Mutating a minibinder against a bacterial MarR-type helix-turn-helix protein

The target, an HTH marR-type domain-containing protein: MTSPEDSSDHSDNLSEEDLIRAFDSMFLSMMRFTKKQILEESIHQSVITPPQFGLLCCLVHTGSQTMKELSERMDLTHGASTGLVDRLHKLGLVSRDRSSEDRRVVHVEITPEGQQLIQRIDQRRHAILRKIVSHLTPEERRLMLKIDSIVKEKLMNHVE

The starting binder, 82 residues long: SDREIDRIADYYRRRYGVSDRLYRRLRRNLRFMARNDFRSFYDAMFYFLQMMIWNGDDDDEDDDRYIHGALLELWLLMRRNR

The two are predicted to dock like this:
Amino acid sequence: MTSPEDSSDHSDNLSEEDLIRAFDSMFLSMMRFTKKQILEESIHQSVITPPQFGLLCCLVHTGSQTMKELSERMDLTHGASTGLVDRLHKLGLVSRDRSSEDRRVVHVEITPEGQQLIQRIDQRRHAILRKIVSHLTPEERRLMLKIDSIVKEKLMNHVE
Amino acid sequence: SDREIDRIADYYRRRYGVSDRLYRRLRRNLRFMARNDFRSFYDAMFYFLQMMIWNGDDDDEDDDRYIHGALLELWLLMRRNR
Repeated sequence: MTSPEDSSDHSDNLSEEDLIRAFDSMFLSMMRFTKKQILEESIHQSVITPPQFGLLCCLVHTGSQTMKELSERMDLTHGASTGLVDRLHKLGLVSRDRSSEDRRVVHVEITPEGQQLIQRIDQRRHAILRKIVSHLTPEERRLMLKIDSIVKEKLMNHVE
Repeated sequence: SDREIDRIADYYRRRYGVSDRLYRRLRRNLRFMARNDFRSFYDAMFYFLQMMIWNGDDDDEDDDRYIHGALLELWLLMRRNR
């Protein structure tokens, strides 16, 4: 940034503006590529909502939980938790068992199918990133890392 | 905070004139995603896209710009508060 009065100074302003436009275009392109990859694969797979995904991740981390524990951990009402579990149970992603000691207590556990779903989502994310990297030359990979560093530095300088 | 997330969704709705359906879906998903700890913007974007697509189709390319802008602003907000 210097004087905007001279067309020779335009190259400095155009370079920064060009860089900003390039970053915006790059992120949008990566989003569109990622979206296309997900759409091509999701035709053959079950769909879950963000709350359902969060519940599965909770179960992967904690293991079996009572409905009460899930409600507390997820900060949801009992009704909301029950609805999420019902949907996941119908999809075969969680199981429910009544306690042998107190039949009013229901334990919820992720099934092997639910664990596989979480694994597949993470593997898909990684595979898409691998596809992006695989299309790049070693020099282009280095430029991608430079762009990441530049974006982080510029955002820190302009935020706050 | 849920208020700041609502502000982001409202801002992009006014700027791009998106449907009420897209607005409500974006707002709901942004609120839920703010409770997750993502490693990077790409992670947040990937999981957002995965969940949005699983809940319905999104074929409108103009919506992509709206979604991208809202996610980026959310990500910057989350980093500033950490």

The site is mostly helical. It takes in target residues from D24 to L39, loop residues I43, H44 and T49, a stretch from P50 to H61, a patch around R73 and D75, and residues from I121 onward. All structures and outcomes here come from comparing computed predictions, and none is measured. Mutations are always in the binder, and target residues are marked as such.

1. Q: The starting binder has no reliable placement, so neither D58, in a loop, nor H68, in helix 4, has known partners. Are D58T and H68N bad news for binding?
A: No, the prediction is very good news, and both are kept. The binder now docks, with N68 against target F27, L28 and M31 and T58 grazing target K35. The smaller asparagine may fit this greasy patch better, but the two mutations cannot be separated.

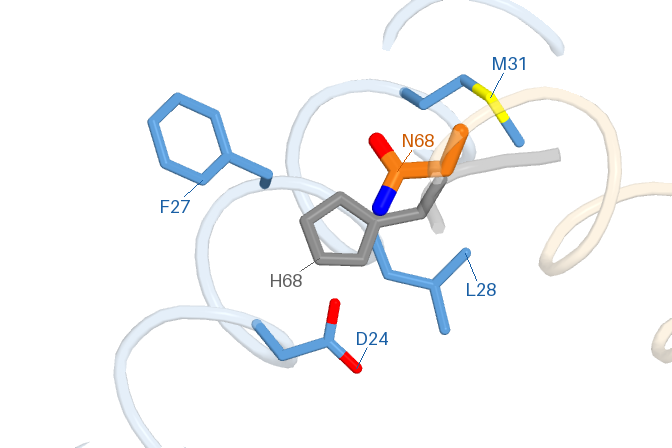
H68N near target D24, F27, L28 and M31, with the old side chain gray, the new one orange and target residues blue. Here and below, any dashes link polar atoms that lie close in one sampled model; the text goes by what most predictions agree on, which may be fewer bonds.

2. Q: Q50, in helix 3, touches target I38 and P50, while N68 lies against target F27, L28 and M31. Following Q50F and N68F, how does the binder compare with the best design so far?
A: It is predicted to bind worse, so both are dropped. F68 keeps the same partners, F50 trades target P50 for I121, and binder N36 loses its hydrogen bond to target R73. The two rings may nudge the binder out of position.

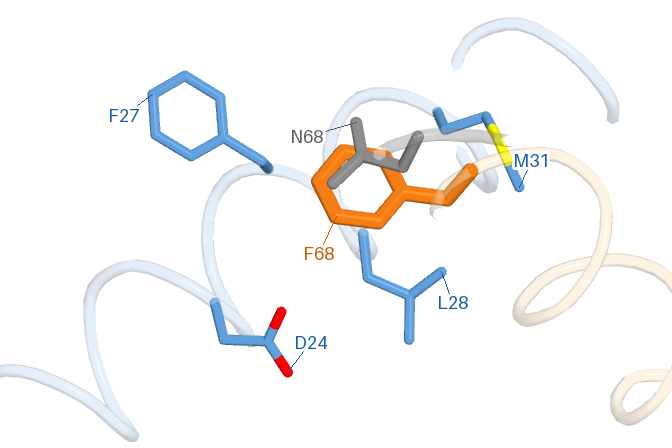
N68F beside target D24, F27, L28 and M31.

3. Q: L49, in helix 3, nestles among target M31, T34 and K35. E61, in helix 4, touches target R32 and forms a backbone hydrogen bond with it. Is the L49F, E61Q mutant a gain or a loss?
A: Seemingly a large loss in predicted binding, and it is discarded. No reliable placement remains. Phenylalanine may be too bulky for the leucine's niche, or the lost negative charge near target R32 may matter.

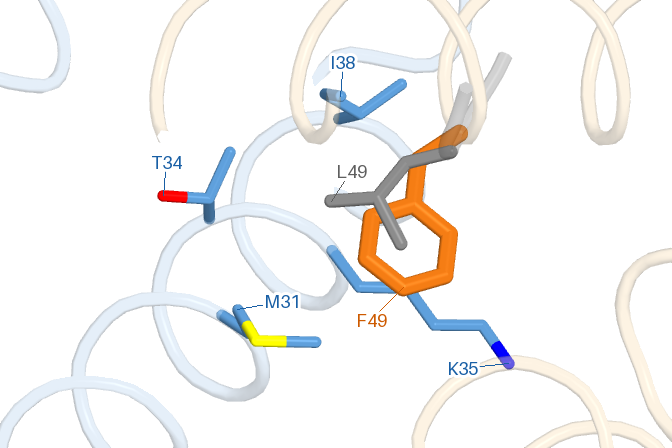
L49F with target M31, T34, K35 and I38.

4. Q: Q50 touches target I38 and P50. In helix 4, L72 touches target F27 and R79 has no lasting partner. Are Q50L, L72Q and R79L bad news?
A: Neither good nor bad in the prediction, so none is adopted. L50 reaches target I43, H44 and F53, Q72 hydrogen-bonds to target D24, and L79 brushes target L155 and V159. Losses elsewhere, including the bond from binder N36 to target R73, may cancel these gains.

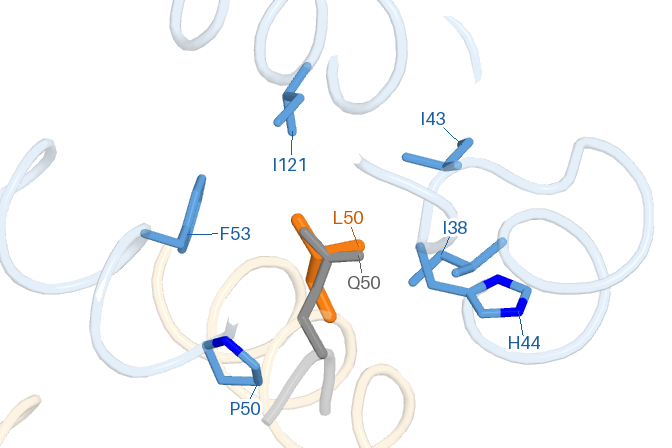
Q50L among target I38, I43, H44, P50, F53 and I121.

5. Q: L49 meets target M31, T34 and K35, Q50 meets target I38 and P50, and R80, in helix 4, has no regular contact. How does the binder compare following L49R, Q50N and R80Q?
A: It is expected to bind far worse, and the mutant is set aside. The model cannot settle on a placement. Arginine would put positive charge in a largely nonpolar niche beside target K35, a plausible cause, though the other mutations may contribute.

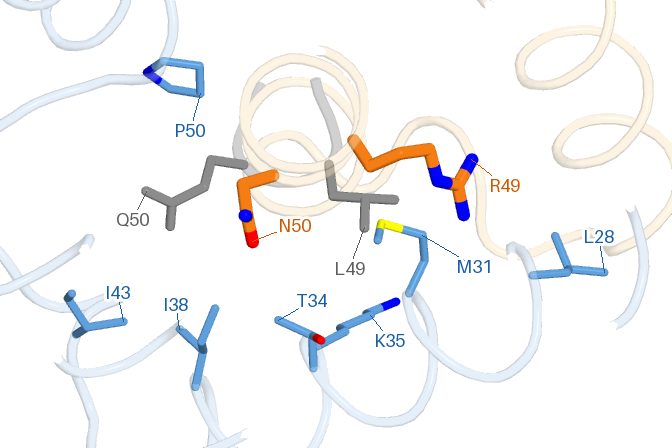
L49R and Q50N near target M31, T34, K35, I38 and P50.

6. Q: R35, in helix 2, forms a salt bridge with target D75 and a backbone hydrogen bond with target R73. In helix 3, Y42 hydrogen-bonds to target T34 and touches R125 and L129, while W54 covers target T49, P50 and P51. Do R35E, Y42A and W54Y make a gain or a loss?
A: Seemingly a heavy loss, as modelled, and none is kept. No dependable docking is found. Reversing the charge opposite target D75, removing one ring and shrinking another could each be responsible.

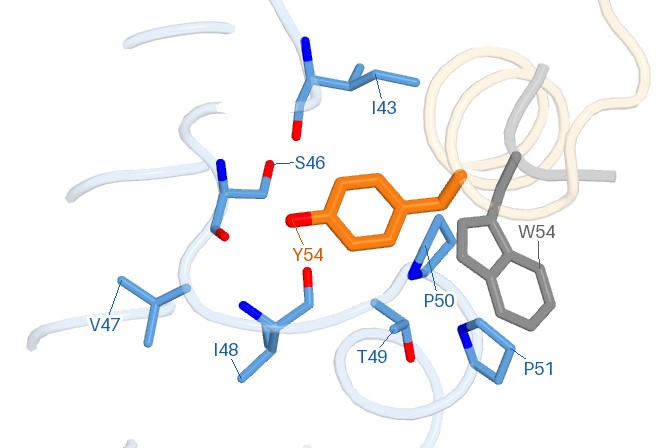
W54Y, with the mutant laid onto the earlier design's pose, near target T49, P50 and P51.

7. Q: Neither R25, in helix 2, nor L74, in helix 4, consistently touches the target. Are R25L and L74Y bad news?
A: No, predicted binding improves greatly, and this becomes the best design so far. The new residues also stay off the target, so their contacts do not explain the result. Elsewhere, binder M45 reaches target T34 and binder T58 reaches target L39. Two like-charge pairings near target D122 and R125 disappear, along with a salt bridge. The effect may be indirect, through the binder's own fold.

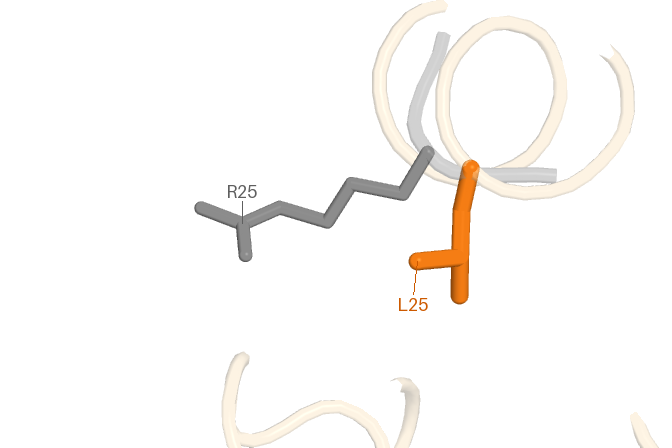
R25L, with no target residue close enough to be drawn.

8. Q: L49 now touches target M31, T34, K35 and I38, and Q50 still touches target I38 and P50. Following L49I and Q50Y, how does the binder compare?
A: It binds far worse in the model, so both are dropped. I49 keeps the same partners, but Y50 moves to target F53 and a hydrogen bond with target S46, and binder W54 loses target P51. The ring may fit poorly, or beta-branched isoleucine may suit the helix less well.

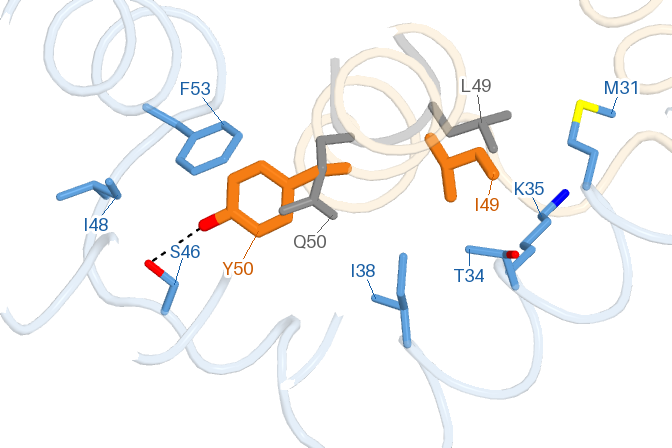
L49I and Q50Y with target M31, T34, K35, I38, S46 and F53.

9. Q: Q50 rests against target I38 and P50, while Y66 and L72, in helix 4, have no steady partners in this design. Is the Q50L, Y66F, L72Q mutant a gain or a loss?
A: Seemingly a wash for predicted binding, and the best design so far stands. L50 adds target I43, H44 and F53, Q72 touches target F27, and F66 stays clear. Binder E61 loses its backbone bond to target R32. Extra contacts need not improve a prediction.

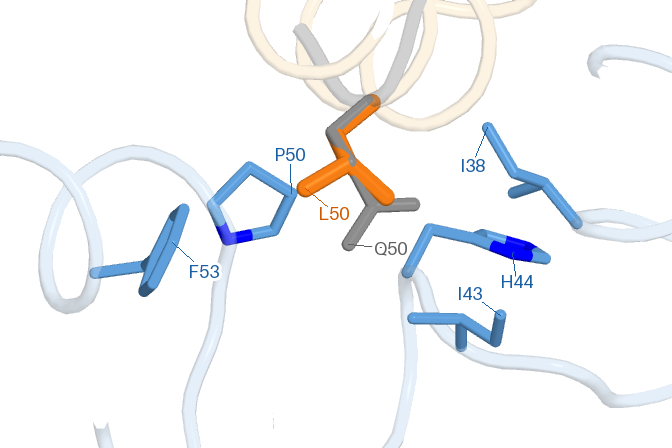
Q50L surrounded by target I38, I43, H44, P50 and F53.

10. Q: R35 makes hydrogen bonds involving the backbone with target E72 and R73, and Y47, in helix 3, leans on target F53. Are R35W and Y47H bad news?
A: Yes, the prediction worsens, and neither is kept. W35 lies against target C58, L70, R73 and M74 without those hydrogen bonds, while H47 still meets target F53. Nonpolar bulk may be a poor substitute for arginine's polar links, though Y47H could share the blame.

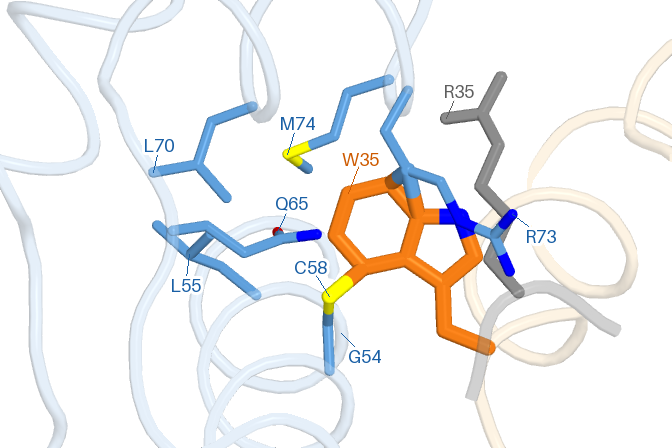
R35W, with the old binder laid onto the new pose, near target C58, L70, R73 and M74.

11. Q: N36, in a loop, touches target C58, and E61 has a backbone hydrogen bond with target R32. How does the binder compare following N36D and E61R?
A: Its computed binding is far worse, and the mutant is discarded. The binder shifts, and D36 hydrogen-bonds to target H61. R61 keeps the backbone bond but brings positive charge close to target R32, where repulsion is a likely cost.

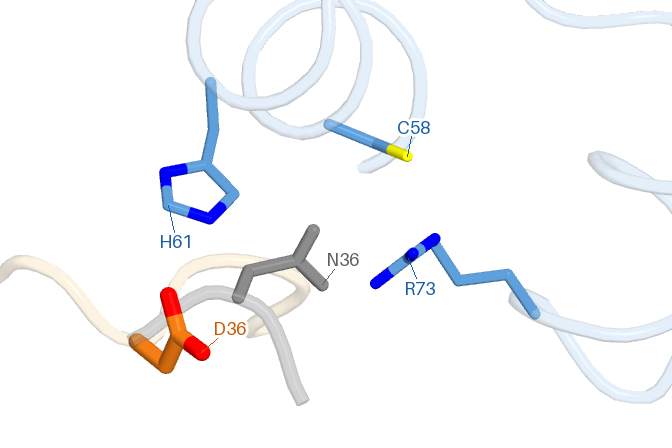
N36D beside target C58, H61 and R73.

12. Q: N36 touches target C58, and W54 spans target T49, P50 and P51. Do N36D and W54N make a gain or a loss?
A: Seemingly a large predicted loss, so both are dropped. The binder moves, D36 has no lasting partner, and N54 touches only target V47. Tryptophan's broad face probably suits the two prolines, but N36D also appears in the previous mutant and remains a suspect.

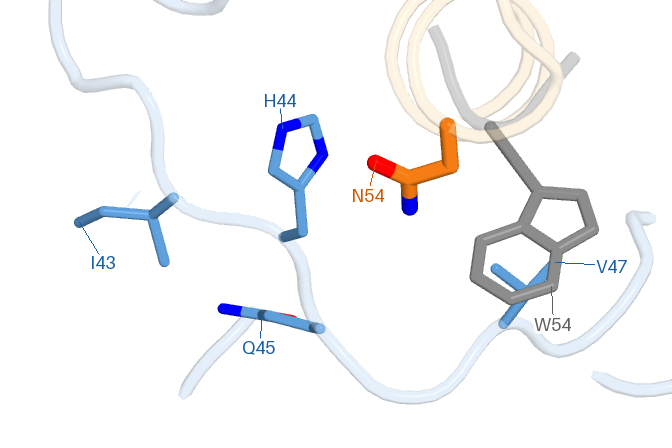
W54N, with the old binder laid onto the new pose, near target I43, H44, Q45 and V47.

13. Q: Y42 touches target M30, T34, R125 and L129, hydrogen-bonding to T34. R65, in helix 4, touches target L28 and sits near the like charge of target R32. Are Y42S and R65Q bad news?
A: Yes, binding is expected to weaken, and neither is kept. S42 hydrogen-bonds to target R125 and retains L129, but loses target M30 and T34. Q65 only skims target L28 and R32. The lost packing probably outweighs any relief from repulsion.

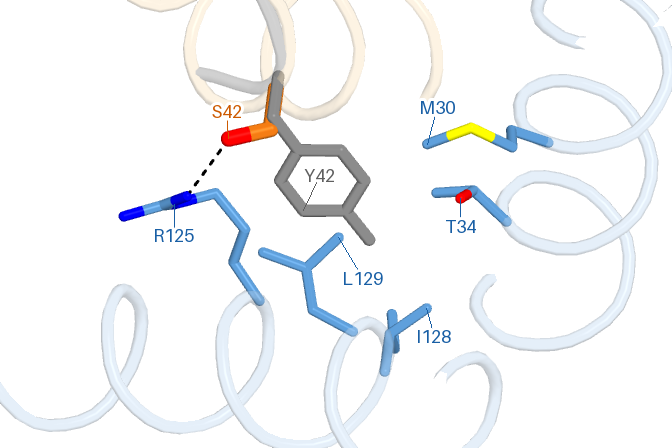
Y42S among target M30, T34, R125, I128 and L129.

14. Q: D37, in a loop, and L72 have no regular partners, while Q50 touches target I38 and P50. Following D37P, Q50L and L72Q, how does the binder compare?
A: It is predicted to bind better, and all three are kept. L50 contacts target I38, I43, H44, P50 and F53. Q72 hydrogen-bonds to target D24 and touches F27, P37 grazes target H61, and binder D57 gains a salt bridge with target K35. Proline may stiffen its loop helpfully, since both earlier mutants carrying Q50L and L72Q were neutral, but no comparison isolates D37P.

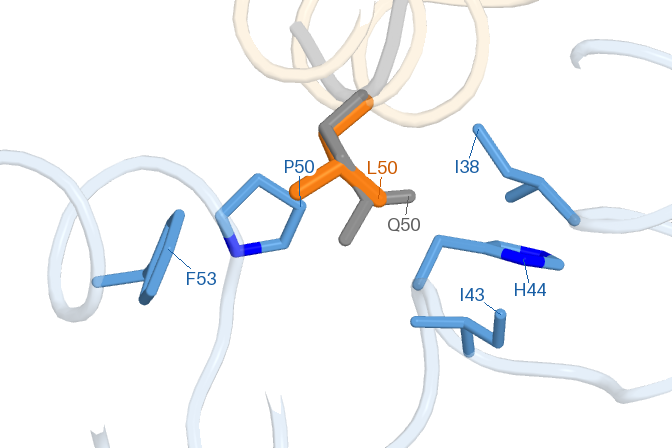
Q50L against target I38, I43, H44, P50 and F53.

15. Q: L50 sits among target I38, I43, H44, P50 and F53, and M51, in helix 3, touches target P50 and P51. N68 hydrogen-bonds to target D24 and touches F27 and L28. Is the L50W, M51Q, N68F mutant a gain or a loss?
A: Seemingly a severe loss in the prediction, and it is discarded. W50 gives up target I38, I43 and H44 while reaching I121, Q51 loses target P51, and F68 gains target M31 but cannot make asparagine's side-chain hydrogen bonds. Poorer fit and lost bonds may both count.

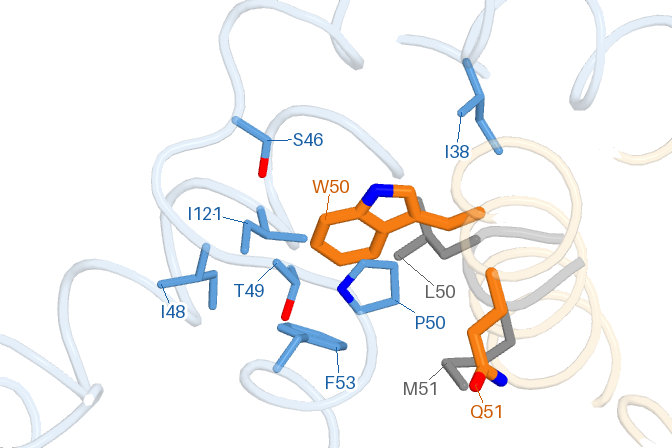
L50W and M51Q near target I38, T49, P50, F53 and I121.

The best design overall is mutant 14, which carries R25L, D37P, Q50L, D58T, H68N, L72Q and L74Y. It has a confidently modelled interface and is predicted to bind far better than the start.

Its sequence: SDREIDRIADYYRRRYGVSDRLYRLLRRNLRFMARNPFRSFYDAMFYFLLMMIWNGDTDDEDDDRYINGALQEYWLLMRRNR

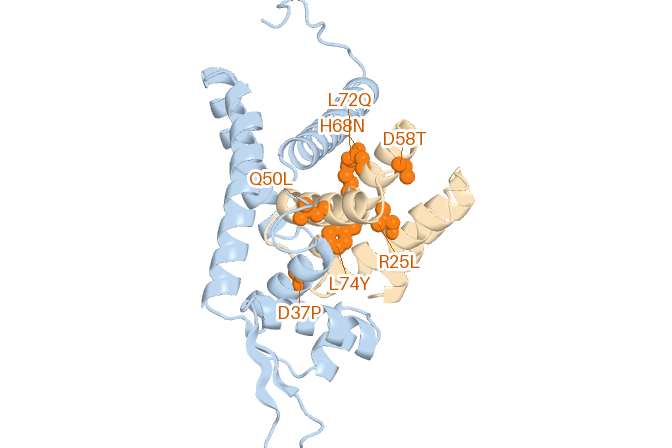
The whole final complex, with the target pale blue, the binder pale orange and side chains that differ from the start as orange spheres.

What does this target want? The predictions favor a largely nonpolar core on binder helix 3, though every mutant combines changes and single-position preferences remain inferences. Y42 supplies a ring and a hydrogen bond at target T34, and F46 lies against target I38, I121 and R125. Leucines suit position 49, between target M31 and I38, and position 50, beside target I43 and F53. M51 and the broad ring of W54 cover target P50 and P51.

Around that core, the predictions favor matched polar groups: binder R31 and R35 opposite target D75, binder N36 at target R73, and the binder amides N68 and Q72 at target D24. Binder acids meet target bases, with D43 at R125 and D57 and D64 around K35 and R32. L25 and Y74 are worth keeping together despite lying off the interface.

The predictions argue against aromatic rings at binder positions 50 and 68, replacing L49 or R35, shrinking Y42 or W54, aspartate at 36, and added positive charge near target R32.